The target, an RNA polymerase sigma-70 factor from Cytophagales, posed a problem of mixed chemistry. Its binding site set amides and charges of both signs beside hydrophobic side chains, so a binder had to cover greasy surface without stranding polar groups.

Target sequence: MLPEKAHIQSGMSYQERNEVETQLLMLRKTDETKFIELLFKQYYSPLCRTVNRMVNDTDAAEDLVQDVFMKMWNNRQTLEINFSFKSYLYRSAINAALNHLEKNKKNVALEDSNFIEPTSSEADEQLHYSEVQQRVQEATDALPPACKTIFVLSRHENMSYKEIAEALQISPKTVENQMGKALKHFREYLNVYIKHLFSIIL

Starting binder, a nanobody: QVQLVESGGALVQPGGSLRLSCAASGFTSRINSMRWYRQAPGKEREWVAGMNILLEIISYEDSVKGRFTISRDDARNTVYLQMNSLKPEDTAVYYCNVFSGRDYWGQGTQVTVSS

This is the structural model for those sequences.
Amino acid sequence: MLPEKAHIQSGMSYQERNEVETQLLMLRKTDETKFIELLFKQYYSPLCRTVNRMVNDTDAAEDLVQDVFMKMWNNRQTLEINFSFKSYLYRSAINAALNHLEKNKKNVALEDSNFIEPTSSEADEQLHYSEVQQRVQEATDALPPACKTIFVLSRHENMSYKEIAEALQISPKTVENQMGKALKHFREYLNVYIKHLFSIIL
Amino acid sequence: QVQLVESGGALVQPGGSLRLSCAASGFTSRINSMRWYRQAPGKEREWVAGMNILLEIISYEDSVKGRFTISRDDARNTVYLQMNSLKPEDTAVYYCNVFSGRDYWGQGTQVTVSS
Repeated sequence: MLPEKAHIQSGMSYQERNEVETQLLMLRKTDETKFIELLFKQYYSPLCRTVNRMVNDTDAAEDLVQDVFMKMWNNRQTLEINFSFKSYLYRSAINAALNHLEKNKKNVALEDSNFIEPTSSEADEQLHYSEVQQRVQEATDALPPACKTIFVLSRHENMSYKEIAEALQISPKTVENQMGKALKHFREYLNVYIKHLFSIIL
Repeated sequence: QVQLVESGGALVQPGGSLRLSCAASGFTSRINSMRWYRQAPGKEREWVAGMNILLEIISYEDSVKGRFTISRDDARNTVYLQMNSLKPEDTAVYYCNVFSGRDYWGQGTQVTVSS
């Protein structure tokens, strides 16, 4: 007798995800052109957002995701799907992003700089938002890579722990553990920042 | 050409140990993860153990945790599965899987645990 361990993190229902997956299975057998068109329609934009949250470079994210779709098309005859097309696409895109980050980590170790231009109107409110967003971004960037990846997939892409496990090729229990570490690290980072601000003011 | 070659499968008694090897060659892209799967007769292929290399995460299926250990030799580009305290339920063909831009599979190595 097995306990229920489902952790539903998605904003999309299980039935909605199954309907898209069922349609993809049918089209793969009956119409390869419509198959790839549906995959692209469903997943291109979410994949670009996910990869961009990892690499923080919109052009690079688009290039990486376009390469994922091109490789999937080229390998379509040998593609083996063990869980879902969504999980396979996220696996490919996330690994492409991780490869990109590792390559740039070696190249960027000697350089720093990053500029973000805010869109302005009501400058005072945007300044307060920008400062809070910057502190949240700093806390996120301080997460270890595994924790950051799992956090992004869980919170921003509404992937279940099982889906994340399939995408990262690890166990659902490990996903759960890494998420716990991410939340602990995030809380500790912000607590240190808050204490630092109080010490400067006082 | 990309090749994955599993070896080390054998017939062993319950409680025995085996070490499986998966030698990877011909890869031109970075290897992102290495995993072991197994398939018993008449059953679906199931995940056993895995290593996500860039995230530095190792995971095990619950029934093998504490008995099996996955490891890697970077210099030889080889992944291992050390299997201890073997049970008849562990009888299967064991497959190596490597992800490097796409999934690659080996041909499998037979492990038989006779009671």

Numbering ran sequentially along each chain, without an antibody scheme. All structures and effects on binding came from computational prediction, not measurement.

At the start, the binder's loops CDR1, CDR2 and CDR3 met a target helix bearing Arg91, Asn95, Leu98 and Asn99. CDR2 also reached the target's Pro145, Ala146 and the stretch from Leu168 to Ser171. Each candidate was compared with the parent, the best design up to that point. Swapped residues always belonged to the binder, and their contact partners to the target.

## Candidate 1: positions 32, 33, 54 and 102

The variant with aspartate in place of Asn32, alanine in place of Ser33, arginine in place of Leu54 and glutamate in place of Arg102 had sharply reduced predicted affinity. No reliable pose emerged. In the parent, CDR1's Asn32 and Ser33 had hydrogen-bonded to Asn99 and Gln169, CDR2's Leu54 had lain against Leu98 and Asn99, and CDR3's Arg102 had bonded to Asn75 and Thr78. With all these disturbed together, no single swap could be blamed.

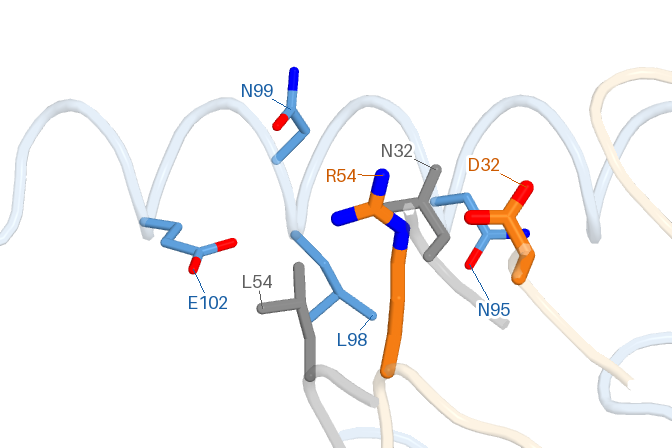
Arginine in place of Leu54 and aspartate in place of Asn32 near the target's Asn95, Leu98 and Asn99, with old side chains gray, new ones orange and target residues blue. The close-ups each come from a single predicted structure, whose polar contacts are dashed; the description keeps to bonds found in a majority of the models.

## Candidate 2: positions 52 and 57

When serine in place of Asn52 and proline in place of Ile57 were introduced, the modelled complex was far weaker, and its arrangement uncertain. Asn52 had hydrogen-bonded to the Leu168 backbone, while Ile57 had nestled against Ala146, Ile170 and Gln178. Serine may have been too short, or proline may have distorted CDR2.

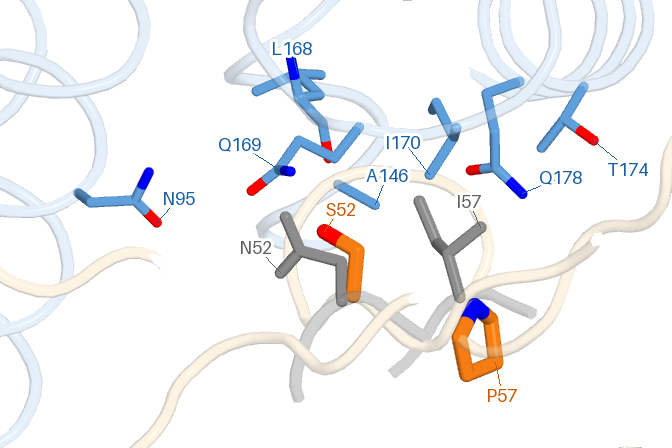
Proline in place of Ile57 and serine in place of Asn52, overlaid on the parent's pose near the target's Ala146, Leu168 and Ile170.

## Candidate 3: positions 101 and 103

Glutamate in place of Gly101 with asparagine in place of Asp103 hurt predicted binding. In CDR3, Glu101 formed a salt bridge with Lys71 where glycine had had no steady partner. Neutral Asn103, however, gave up the bridge to Arg91 and only grazed Glu80 and Asn82. The binder's Phe99 also left Asn95, and its Trp105 lost a hydrogen bond to Glu80. These losses apparently outweighed the new ion pair.

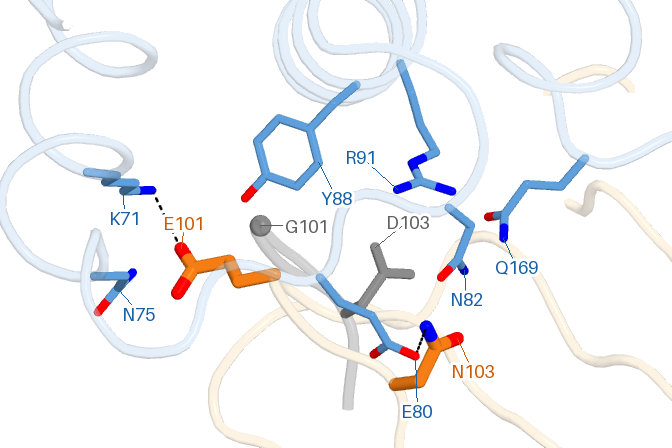
Asparagine in place of Asp103 and glutamate in place of Gly101, with the target's Lys71, Glu80 and Arg91.

## Candidate 4: position 32

Arginine in place of Asn32 was evaluated alone, and the prediction was strongly unfavorable. The binder could no longer be placed with confidence. Asparagine had rested on Asn95 and hydrogen-bonded to Asn99, suggesting that a compact, neutral amide suited this spot better than a long cation.

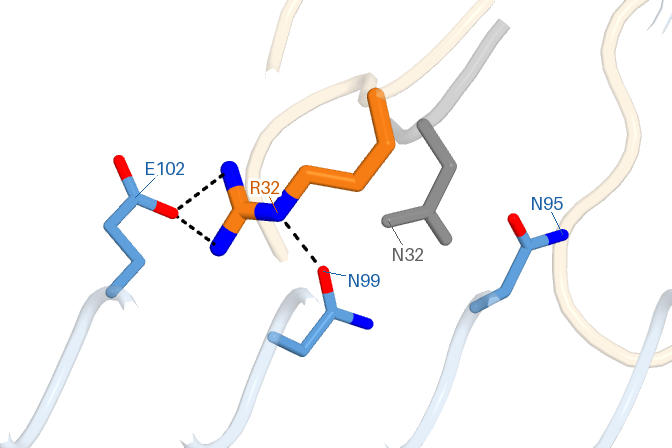
Arginine in place of Asn32 beside the target's Asn95, Asn99 and Glu102.

## Candidate 5: position 33

The predicted outcome of leucine in place of Ser33 was an improvement. Serine's hydrogen bond to Gln169 gave way to packing against Gln169 and Arg91, whose methylene groups may have offered leucine some nonpolar surface. The gain came even though the binder's Phe99 left Asn95, and its Asp103 lost the Arg91 bridge and neared the like-charged Glu80. This candidate became the parent.

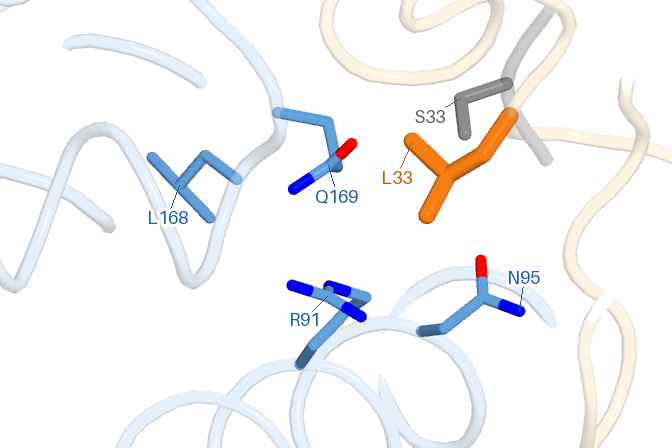
Leucine in place of Ser33 with the target's Arg91 and Gln169.

## Candidate 6: positions 33, 52, 55 and 99

For aspartate in place of Leu33, arginine in place of Asn52, methionine in place of Leu55 and arginine in place of Phe99, the computed result was a large loss relative to the parent. No dependable pose was found. Leu55 had covered a largely hydrophobic patch of Leu98, Pro145, Ala146, Thr149 and Leu168, and Phe99 had lain against Tyr88, Arg91 and Ser92. Putting charges where Leu33 and Phe99 had packed was one plausible cause.

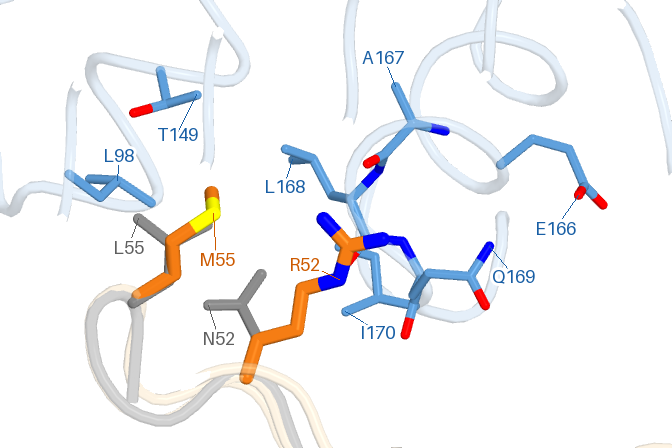
Methionine in place of Leu55 and arginine in place of Asn52, overlaid on the parent's pose near the target's Leu98, Thr149 and Leu168.

## Candidate 7: positions 52 and 101

The variant with arginine in place of Asn52 and glutamate in place of Gly101 had enhanced predicted affinity. Arg52 kept the bond to the Leu168 backbone, added one to Asn95 and laid its long chain against Leu168 and Ile170. Glu101 retained glycine's backbone bond to Tyr88 and touched Lys71, while the binder's Leu33 slipped off Arg91. Both swaps were carried forward. Each had appeared in a losing candidate, a reminder that a group's result cannot be assigned to every member.

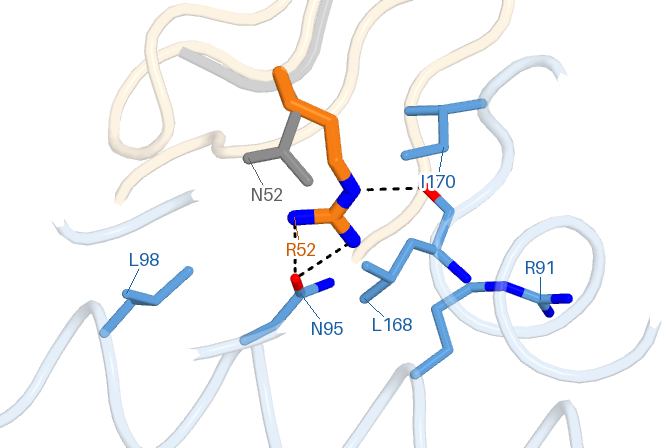
Arginine in place of Asn52 among the target's Asn95, Leu168 and Ile170.

## Candidate 8: positions 30, 33, 52 and 99

When isoleucine in place of Arg30, serine in place of Leu33, leucine in place of Arg52 and tyrosine in place of Phe99 were introduced, the modelled complex was tighter. In CDR1, Ile30 extended arginine's contact with Glu102 to Asn99, while the restored Ser33 had no lasting partner. Leu52 surrendered arginine's hydrogen bonds but stayed on Ile170, and the binder's Arg35 now bonded to the Leu168 backbone, despite lying near the like-charged Arg91. Tyr99 shifted from Tyr88 toward Asn95 while keeping Arg91. Better packing may have paid for the lost bonds, though no swap could be credited alone. This candidate became the parent.

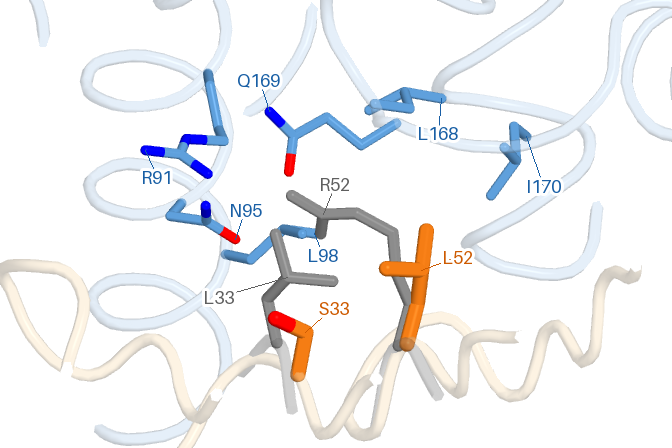
Leucine in place of Arg52 and serine in place of Leu33 near the target's Arg91, Gln169 and Ile170.

## Candidate 9: positions 32, 52, 54 and 103

Aspartate in place of Asn32, phenylalanine in place of Leu52, valine in place of Leu54 and serine in place of Asp103 badly hurt predicted binding. The binder moved to a different pose. Asp32 and Phe52 met Tyr129, with Phe52 also on Val132 and Ile194, while Val54's backbone bonded to Arg155 and Ser103 bonded to Glu125. These contacts evidently did not replace the old ones, including the parent's regained bridge from Asp103 to Arg91.

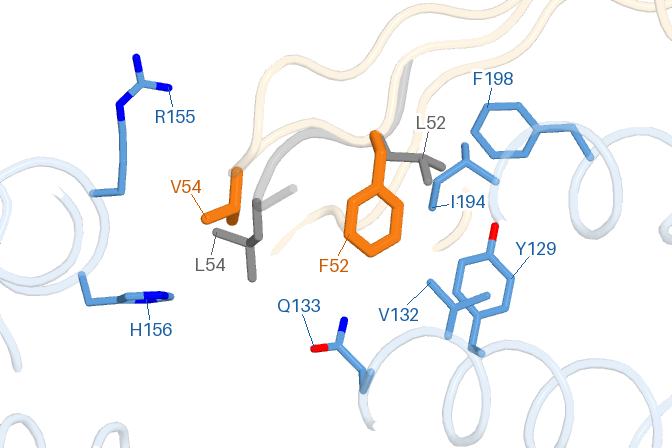
Phenylalanine in place of Leu52 and valine in place of Leu54, with the parent overlaid on this candidate's pose near the target's Tyr129, Val132 and Arg155.

## Candidate 10: positions 35, 52, 99 and 103

Histidine in place of Arg35, tyrosine in place of Leu52, arginine in place of Tyr99 and phenylalanine in place of Asp103 were evaluated together, and the prediction was very unfavorable. The pose was unresolved. Tyr99 and Asp103 had both engaged Arg91, so the swaps removed an acid and added a cation near that positive charge, a likely mismatch. Arg35's hold on Leu168 and Gln169 was also at risk.

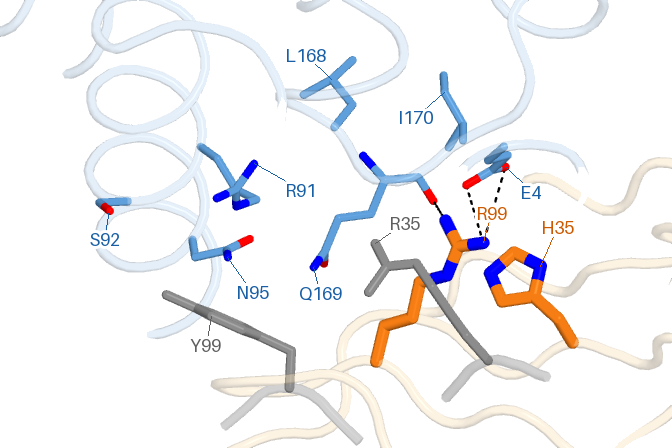
Arginine in place of Tyr99 and histidine in place of Arg35 near the target's Arg91, Asn95 and Gln169.

## Candidate 11: position 54

The predicted outcome of phenylalanine in place of Leu54 was a loss. The ring kept leucine's contacts with Leu98 and Glu102 and added Asn99, while the binder's Leu55 picked up Thr149. The contacts did not explain the decline, and touching more of the target was no guarantee of a better design.

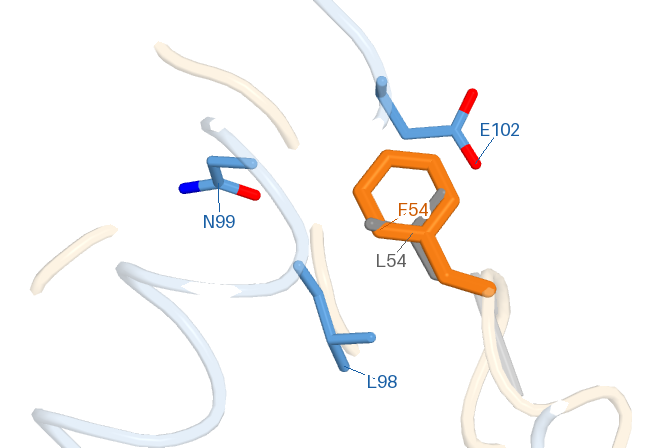
Phenylalanine in place of Leu54 against the target's Leu98, Asn99 and Glu102.

## Candidate 12: positions 30, 35, 99 and 103

For leucine in place of Ile30, leucine in place of Arg35, arginine in place of Tyr99 and tyrosine in place of Asp103, computed binding fell far below the parent's. No trustworthy complex formed. Leucine could not supply Arg35's side-chain hydrogen bonding, and the target's Arg91 again stood to lose an acidic partner and gain a cationic neighbor. Arginine at binder position 99 had accompanied repeated large losses, though never on its own.

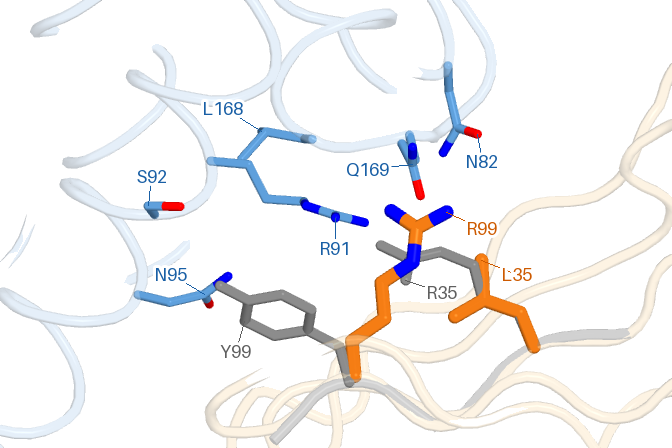
Arginine in place of Tyr99 and leucine in place of Arg35, overlaid on the parent's pose near the target's Arg91, Asn95 and Leu168.

## Candidate 13: positions 55 and 57

The variant with tyrosine in place of Leu55 and threonine in place of Ile57 had greatly reduced predicted affinity. Its docking was uncertain. The parent's aliphatic pair had covered Leu98, Pro145, Ala146 and Ile170. Both swaps brought hydroxyl groups to this nonpolar surface, and tyrosine may also have crowded it.

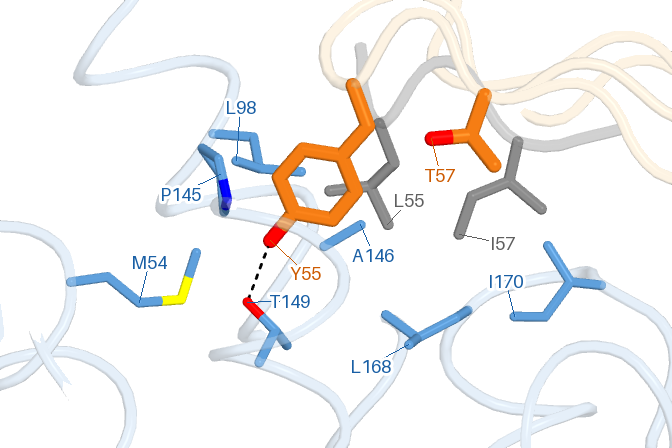
Tyrosine in place of Leu55 and threonine in place of Ile57 near the target's Leu98, Pro145, Ala146 and Ile170.

## Candidate 14: positions 30, 35, 52 and 55

When arginine in place of Ile30, glutamine in place of Arg35, phenylalanine in place of Leu52 and tyrosine in place of Leu55 were introduced, the modelled complex was much weaker. No convincing pose remained. Rings may have fitted poorly where the leucines had met Ile170 and the patch around Pro145. Lost CDR1 contacts, from Ile30 to Asn99 or Arg35 to Leu168, could equally have contributed.

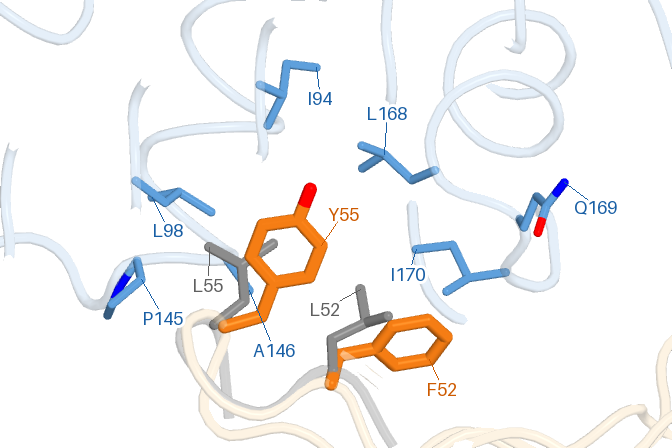
Tyrosine in place of Leu55 and phenylalanine in place of Leu52 near the target's Leu98, Pro145 and Ile170.

## Candidate 15: position 32

Tryptophan in place of Asn32 severely hurt predicted binding. The binder's position became indeterminate. In this parent, asparagine had hydrogen-bonded to both Asn95 and Asn99. An amide can donate and accept such bonds, whereas the bulky indole offers only a donor and probably could not reproduce that fit.

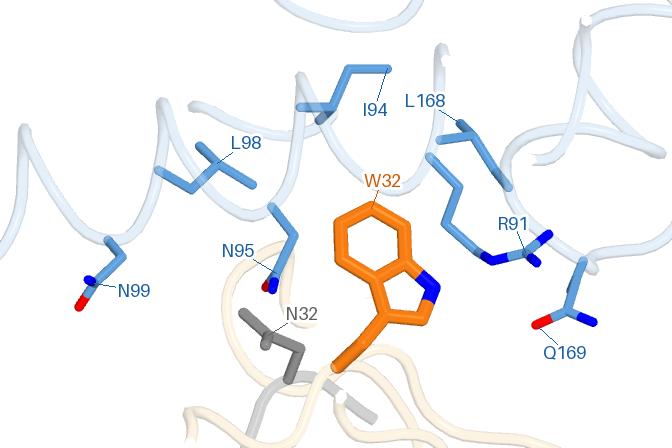
Tryptophan in place of Asn32 near the target's Asn95, Leu98 and Asn99.

## Candidate 16: positions 30, 32, 58 and 99

Arginine in place of Ile30, tyrosine in place of Asn32, threonine in place of Ile58 and phenylalanine in place of Tyr99 were evaluated together, and the prediction was unfavorable. Arg30 bonded to Asn99 and formed a salt bridge with Glu102. Tyr32 kept the bond to Asn99 but lost that to Asn95, showing that a ring here need not abolish the pose. CDR2's Thr58, like isoleucine, only brushed Thr174, and Phe99 returned from Asn95 to Tyr88.

Elsewhere, the binder's Asp62 gained a bridge to Lys173, but its Glu101 lost one to Lys71 and its Leu54 left Glu102. Weaker engagement of Asn95 may have mattered, although the swaps were not separated.

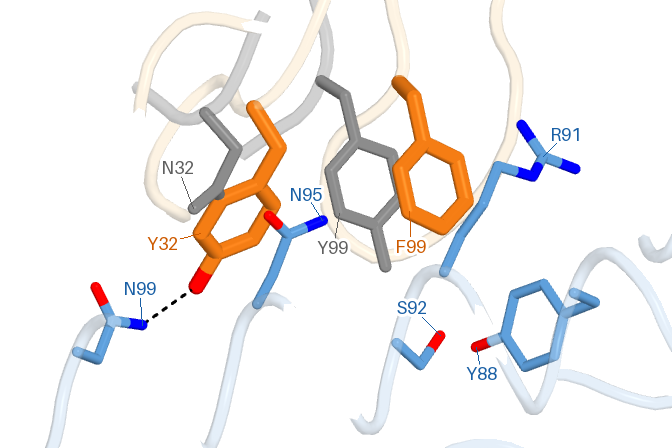
Phenylalanine in place of Tyr99 and tyrosine in place of Asn32 with the target's Tyr88, Arg91, Asn95 and Asn99.

## What the predictions favored

The best design was candidate 8, predicted to bind far better than the start, with a confidently modelled interface. It carried isoleucine in place of Arg30, leucine in place of Asn52, tyrosine in place of Phe99 and glutamate in place of Gly101.

Final sequence: QVQLVESGGALVQPGGSLRLSCAASGFTSIINSMRWYRQAPGKEREWVAGMLILLEIISYEDSVKGRFTISRDDARNTVYLQMNSLKPEDTAVYYCNVYSERDYWGQGTQVTVSS

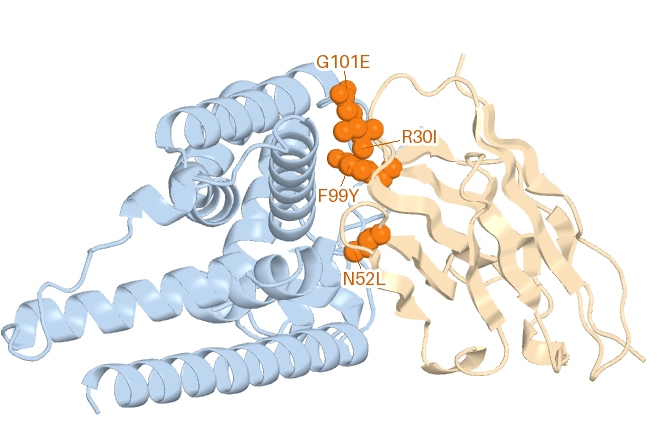
The whole final complex, with the target pale blue, the binder pale orange and side chains that differ from the start as orange spheres.

The predictions favored aliphatic side chains in CDR2, with Leu52, Leu54, Leu55 and Ile57 covering the target's Leu98, Pro145, Ala146 and Ile170. Beside them, the binder's Trp47 lay on Ile170 and Ser171, and its Ser59 hydrogen-bonded to Ser171 and Thr174. In CDR1 they favored a small amide at position 32, facing Asn95 and Asn99, with Ile30 on the same helix and Arg35 reaching the Leu168 backbone. In CDR3 they favored an aromatic residue at 99 against Arg91, and acids at 101 and 103 paired with Lys71 and Arg91.

The clearest things to avoid, each tested alone, were arginine or tryptophan at binder position 32 and phenylalanine at 54. Less certainly, because they came only in combinations, the predictions disfavored rings at 52 or 55, proline or threonine at 57, arginine at 99, and the removal of Arg35 or Asp103.